# Sequence variants of a minibinder against D,D-heptose 1,7-bisphosphate phosphatase

The target was D,D-heptose 1,7-bisphosphate phosphatase from Nitrososphaerota, or possibly one domain of it: MKAQAVFLDRDGTIVRQIDGSYLSSINQIKLIETIYPVVASLQNEGYIIIIVTNQAGINKGIVTSEQVDKINQHIINSLKKYNIEITDVYVCPHKIEEHCNCRKPEPGLLLQAAKEHNIDLENSIIIGDHEKDLEAGRRAGIKKVIKI

The starting design was a 94-residue minibinder: QKDFLLAIAEGFIYIIRVFVPDASEEDVNLLEGYKAKAENAKNQVERAKAVKKQGKALIEIIKGQEEYEDWSKAINKLIKRVEKIEEEAKKAAQ

Predicted complex (target, then binder):
């Protein structure tokens, strides 16, 4: 049986975006609780919850993969008080000029998640605050895209 | 998108059913009624108004209860977002 997923953007959707920079420490994390009732409701309907995030700060040398992992783990733990369990996190470390297949709006991370978690992308949902999130979802074959 | 308003309405139902198990049948039915109004609304202005009333009703149900402070914060922020959607929809209708 294929799973259905809610794919969430991290910055600007789950936590506040750092204007002109990248989250590099847990002290910078500010939750955006407005979406959490929606996510919790969808999880209760049987969707698994997956974070998909562009983190070009890694390949720019501004943050390390280890720093990003610690930030993501802290966010995952913070979501538990809203009864939200994150199934997995997918991170693109690439700069725009690297022309990778995984930096949104490219669908690579969504396709990877679908393969690894046996996800029915057509009947999944993507939620994000930026058009690149919605476009990545459309390119991956996700029919339900929600811009917040 | 307009589906966001309906997703919010479902989120408010989830909160009352899962996190407020002591909620009266009357309170749950009130929120379900606002959800139905949002589902059947003729336009986005009326849909946003229904979801706003739903959120405010939920706040009144959980008001003053310390165990719901995090949810109260999230609900109030959602109400503000719905108000912004309502304003945008009013401008688009002119």
């Amino acid at each position: 049986m294929k799973a259905q997923a809610v794919f969430l953007d991290r910055d600007g959707t789950i936590v506040r975006q750092i204007d002109g920079s990248y989250l590099s420490s847990i002290n910078q994390i500010k939750l955006i609780e407005t979406i959490y009732p929606v996510v919790a409701s969808l999880q209760n309907e049987g969707y698994i919850i997956i974070i998909v995030t562009n983190q070009a700060g890694i390949n720019k040398g501004i943050v390390t993969s280890e720093q990003v992992d610690k930030i993501n783990q802290h966010i995952i733990n913070s979501l538990k008080k809203y009864n939200i369990e994150i199934t997995d996190v997918y991170v693109c470390p690439h700069k725009i000029e690297e022309h990778c297949n995984c930096r949104k709006p490219e669908p690579g991370l969504l396709l990877q998640a679908a393969k690894e978690h046996n996800i029915d992308l057509e009947n999944s949902i993507i939620i994000g605050d930026h058009e690149k999130d919605l476009e990545a979802g459309r390119r991956a074959g996700i029919k339900k895209v929600i811009k917040i | 998108q307009k589906d966001f308003l309906l997703a919010i309405a479902e989120g408010f139902i989830y909160i009352i059913r899962v996190f407020v198990p002591d909620a009266s049948e009357e309170d749950v039915n009130l929120l379900e009624g606002y959800k139905a109004k949002a589902e059947n609304a003729k336009n986005q202005v009326e849909r946003a108004k229904a979801v706003k009333k739903q959120g405010k009703a939920l706040i009144e149900i959980i008001k003053g209860q310390e165990e719901y402070e995090d949810w109260s914060k999230a609900i109030n922020k959602l109400i503000k977002r719905v108000e912004k959607i309502e304003e945008e929809a009013k401008k688009a209708a002119q």

The site centred on the target's helical stretch from Glu33 to Asn44, flanked by Lys81 to Asn83 and by the strand around Ile146. The binder faced it with helices 1 and 4. All structures and binding outcomes here were computed, not measured.

## Trial 1

Binder Ile8 to Phe was paired with Lys73 to Ser. Ile8 had only grazed target Val38, and Lys73 target Glu33. The predicted result was a large setback from the starting design, which remained the running best. No reliable pose emerged. A rigid ring may have crowded the target helix, though the serine could also have contributed.

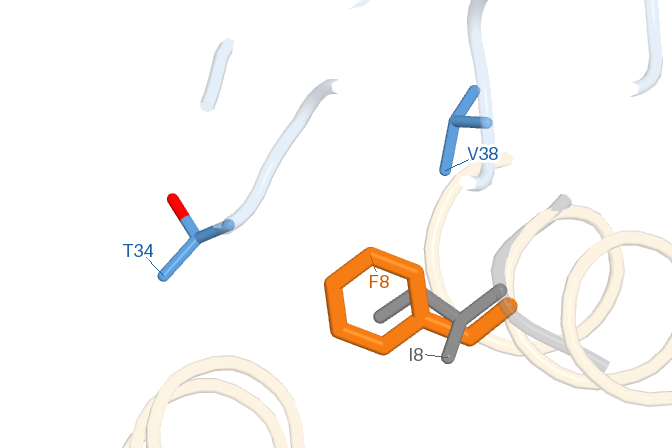
Ile8 to Phe on the earlier pose, with the old side chain gray, the new one orange, and target Thr34 and Val38 blue. The close-ups each come from a single predicted structure, whose polar contacts are dashed; the discussion ignores those that don't recur across predictions.

## Trial 2

Glu10 to Pro came with Ala74 to Phe. Glu10 had sat near the like-charged target Glu45, and Ala74 against target Glu33. Grafting the pair onto the running best greatly loosened its predicted grip, and the binder could not be placed with confidence. Proline may have disrupted helix 1, or phenylalanine overfilled the alanine's space.

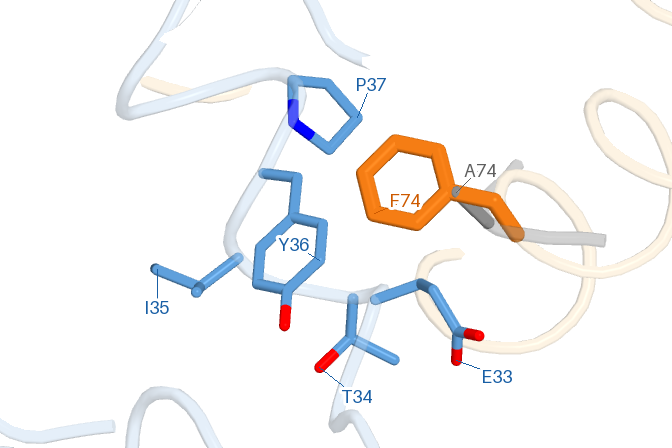
Ala74 to Phe on the earlier pose, beside target Glu33 to Pro37.

## Trial 3

Phe4 to Tyr was combined with Leu78 to Ile. Phe4 had rested on target Ile35, Ile146 and Ile148, and Leu78 on target Thr34 and Pro37. Carrying both, the binder formed a far stronger predicted interaction and became the running best.

Tyr4 kept target Ile146 and Ile148 but not Ile35, Ile78 kept the leucine's partners, and binder Lys77 came off target Thr34. These contacts did not explain the gain, and neither mutation could be credited alone.

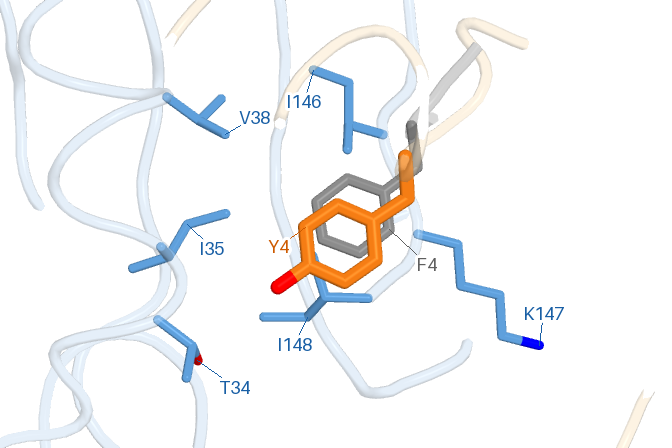
Phe4 to Tyr among target Thr34, Ile35, Ile146 and Ile148.

## Trial 4

Tyr14 to Glu accompanied Trp71 to Ile. Tyr14 had lain across target Ala40, Ser41 and Asn44 and hydrogen-bonded to Asn83, while Trp71 had covered target Pro37 and Tyr82. Against the target, this variant was predicted to perform far worse than the running best. It had no dependable pose, plausibly because two broad aromatic surfaces went at once.

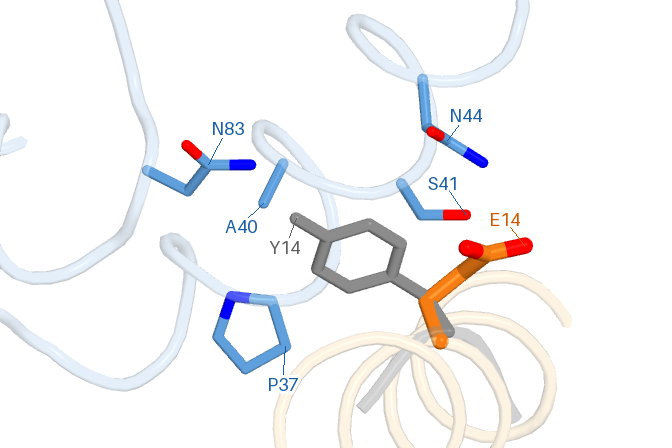
Tyr14 to Glu on the earlier pose, near target Ala40, Ser41, Asn44 and Asn83.

## Trial 5

Val18 to Ala shortened a helix 1 residue that just brushed target Asn44. In the prediction, this was a large setback. Ala18 made no consistent contact with the target. So small a loss hardly explained the result, but the valine may have braced neighbouring binder side chains.

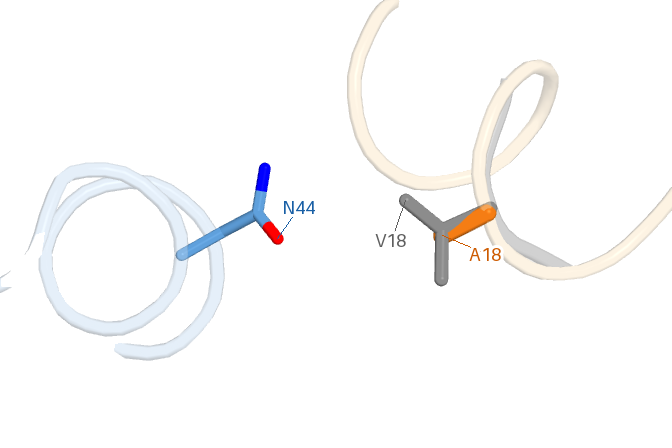
Val18 to Ala beside target Asn44.

## Trial 6

Tyr14 to Trp enlarged the ring that lay on the target helix and bonded to target Asn83. Grafting it onto the running best sharply weakened the modelled grip and left the pose uncertain. Aromatic character alone seemed insufficient, since the indole is bulkier and lacks tyrosine's hydroxyl.

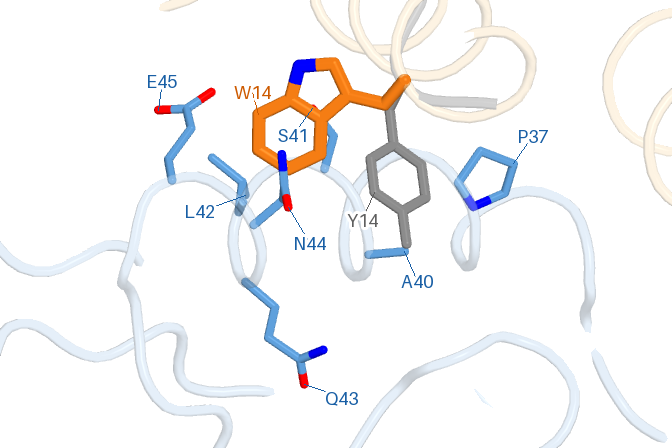
Tyr14 to Trp on the earlier pose, against target Ala40 to Glu45.

## Trial 7

Gln1 to Thr was tried with Tyr4 to Val. Gln1 had skimmed target Val145, and Tyr4 had leaned on target Ile146 and Ile148. With these mutations, the computed interaction was far weaker than that of the running best, with no convincing pose. Valine probably lacked the ring's reach, although its effect was not isolated.

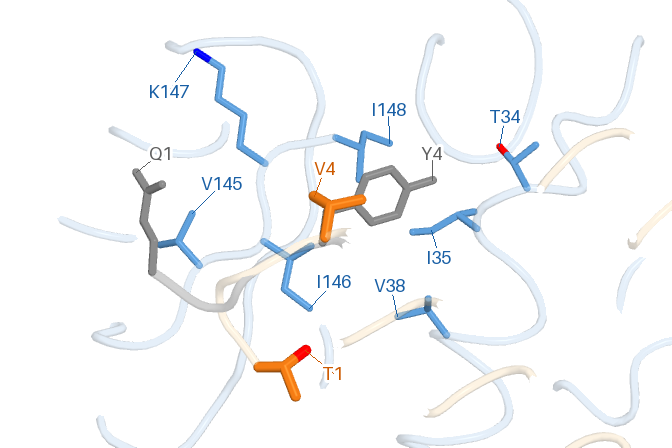
Tyr4 to Val and Gln1 to Thr on the earlier pose, near target Ile35 and Val145 to Ile148.

## Trial 8

Gly11 to Met added a side chain where helix 1 lightly touched target Pro37 and Ser41. The variant fared far worse than the running best in the prediction. Met11 lay against target Pro37, but the binder sat in a different pose, suggesting that glycine had allowed a close approach that methionine blocked.

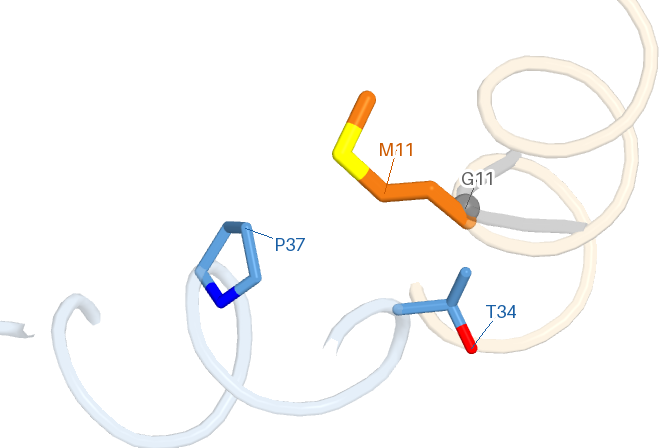
Gly11 to Met near target Thr34 and Pro37, with the old binder laid onto the new pose.

## Trial 9

Asp70 to Ser and Trp71 to Leu altered neighbours on helix 4. Asp70 had contacted target Lys81 and Tyr82, and Trp71 target Pro37 and Tyr82. The computed outcome was a large setback, without a trustworthy pose. As in trial 4, an aliphatic residue may have been a poor substitute for the flat indole, but Trp71 was never mutated alone.

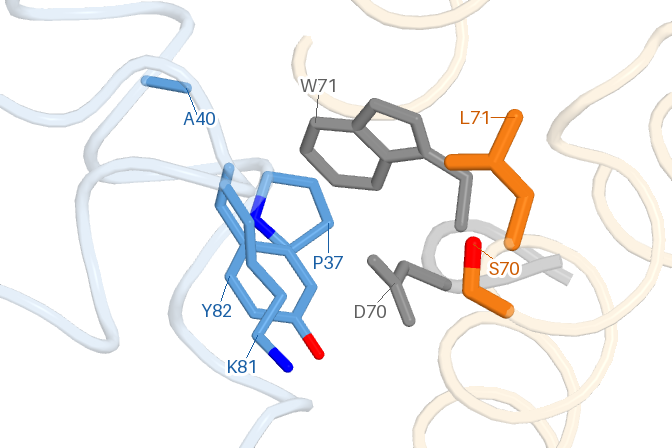
Trp71 to Leu and Asp70 to Ser on the earlier pose, by target Pro37, Lys81 and Tyr82.

## Trial 10

Ile13 to Met changed a helix 1 residue with no lasting target contact. Grafting it on improved the predicted grip, giving a new running best.

Met13 also stayed clear of the target. However, binder Tyr4 gained a hydrogen bond to the backbone of target Thr34 while leaving target Ile148, and binder Ile8 settled onto target Val38. The flexible, unbranched methionine may have let helix 1 seat differently.

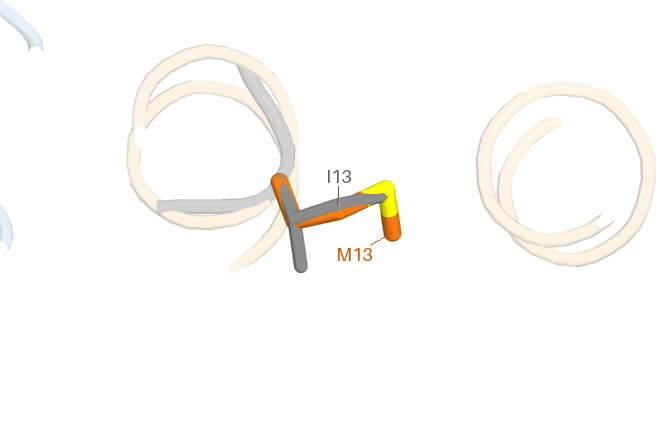
Ile13 to Met, with no target residue near enough to draw.

## Trial 11

Tyr14 to Thr replaced the ring spanning target Ala40, Ser41 and Asn44 and bonding to Asn83. Carrying it, the binder was expected to bind far more weakly than the running best, and its placement was unresolved. Threonine has a hydroxyl but was presumably too short to cover the helix or reach target Asn83.

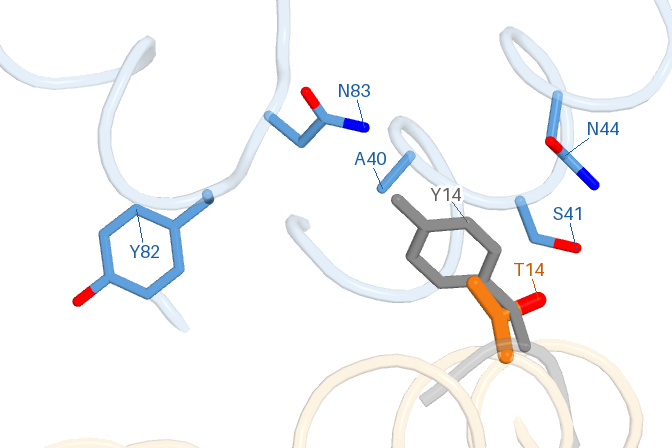
Tyr14 to Thr on the earlier pose, near target Ala40, Ser41, Asn44 and Asn83.

## Trial 12

Lys77 to His changed the helix 4 residue that formed a salt bridge with target Glu33. Against the target, this variant was predicted to do far worse than the running best.

His77 only grazed target Glu33 and Thr34. Binder Tyr4 lost its bond to target Thr34 and returned to target Ile148, and binder Ile8 slipped off target Val38. Histidine, shorter and mostly uncharged, probably could not sustain the ion pair.

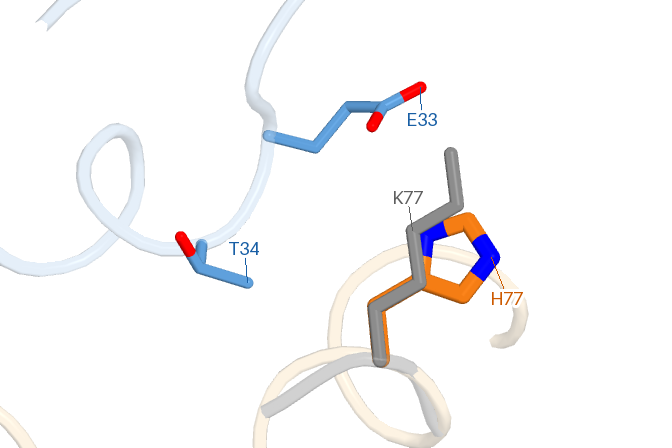
Lys77 to His beside target Glu33 and Thr34.

## Trial 13

Lys2 to Arg altered the binder's N-terminal loop, where the lysine had made glancing contact with target Val145 and Ile146. The prediction was an improvement, and the variant became the running best.

Arg2 rested on target Ile146 and made a backbone-to-backbone hydrogen bond with target Val145. Binder Glu10 also no longer sat close to target Glu45. Since the new bond used main-chain atoms, arginine probably helped by settling the loop against the strand.

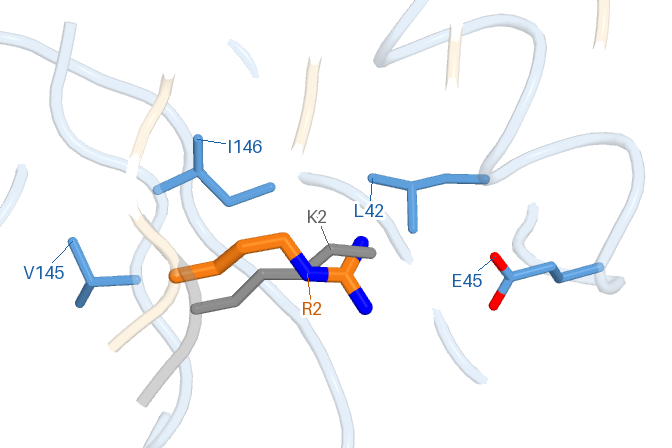
Lys2 to Arg near target Leu42, Glu45, Val145 and Ile146.

## Trial 14

Ala7 to Val came with Ile8 to Met. Both original residues had pressed on target Val38, and Ile8 by now on target Pro37 too. Adding the pair to the running best greatly loosened its modelled grip.

The new side chains kept those partners, but binder Tyr4 and Trp71 lost the contacts they then had with target Ile35 and Tyr36, respectively. Altered bulk at the centre may have pried the neighbouring rings away.

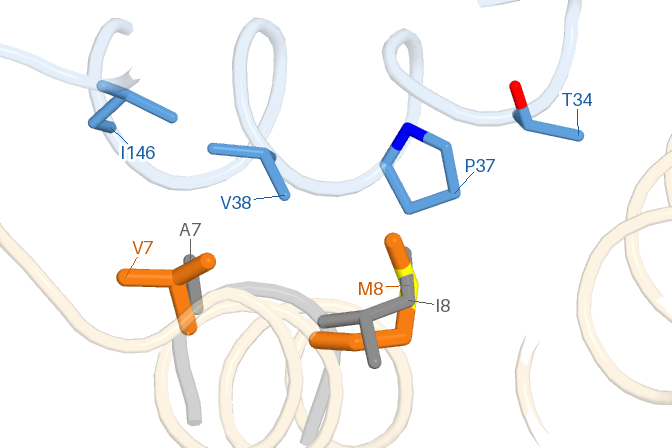
Ile8 to Met and Ala7 to Val by target Pro37 and Val38.

## Trial 15

Gly11 to Met was made in the updated running best, where the glycine lightly touched target Pro37, Val38 and Ser41. With it, the predicted interaction was far weaker, and no pose could be assigned reliably. As in trial 8, there was probably too little room.

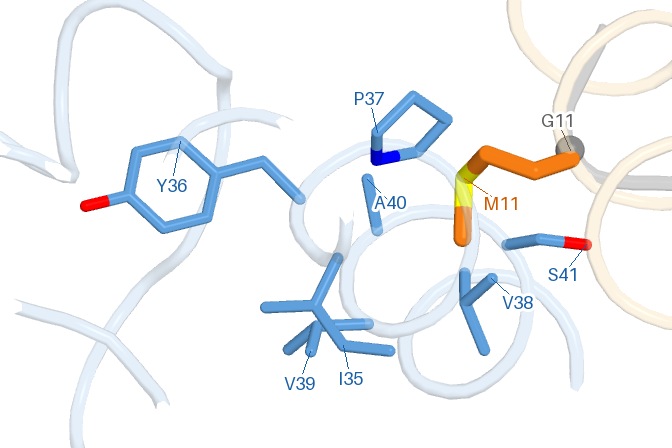
Gly11 to Met on the earlier pose, against target Ile35 to Ser41.

## The overall best and what the target wants

The best design came from trial 13 and carried Lys2 to Arg, Phe4 to Tyr, Ile13 to Met and Leu78 to Ile: QRDYLLAIAEGFMYIIRVFVPDASEEDVNLLEGYKAKAENAKNQVERAKAVKKQGKALIEIIKGQEEYEDWSKAINKIIKRVEKIEEEAKKAAQ

It was predicted to bind far better than the start, with a confidently modelled interface.

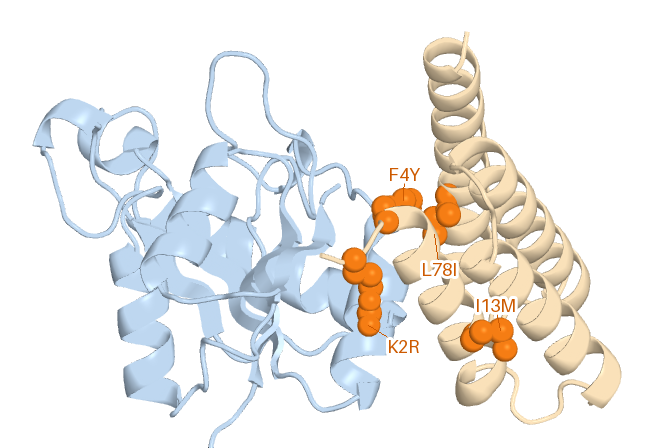
The final complex, with the target pale blue, the binder pale orange and side chains that differ from the start as orange spheres.

The predictions favored a close fit of binder helix 1 over target Pro37 and Val38, with small residues at 7 and 11 and isoleucine at 8. Position 14 needed tyrosine among the residues tried, apparently to cover the target helix while bonding to target Asn83. Binder Tyr4 met the backbone of target Thr34, Arg2 lay along the target strand, and Met13 and Val18 seemed to help indirectly.

On helix 4, they favored a long, positively charged lysine at 77 opposite target Glu33. The best design also held Trp71 over target Tyr36, Pro37 and Tyr82, a small Ala74, and Ile78 on target Thr34 and Pro37, although these positions, like 4, 7 and 8, were only changed in pairs. The predictions argued against adding bulk where the helices meet, shrinking the interface aromatics or giving up the salt bridge to target Glu33.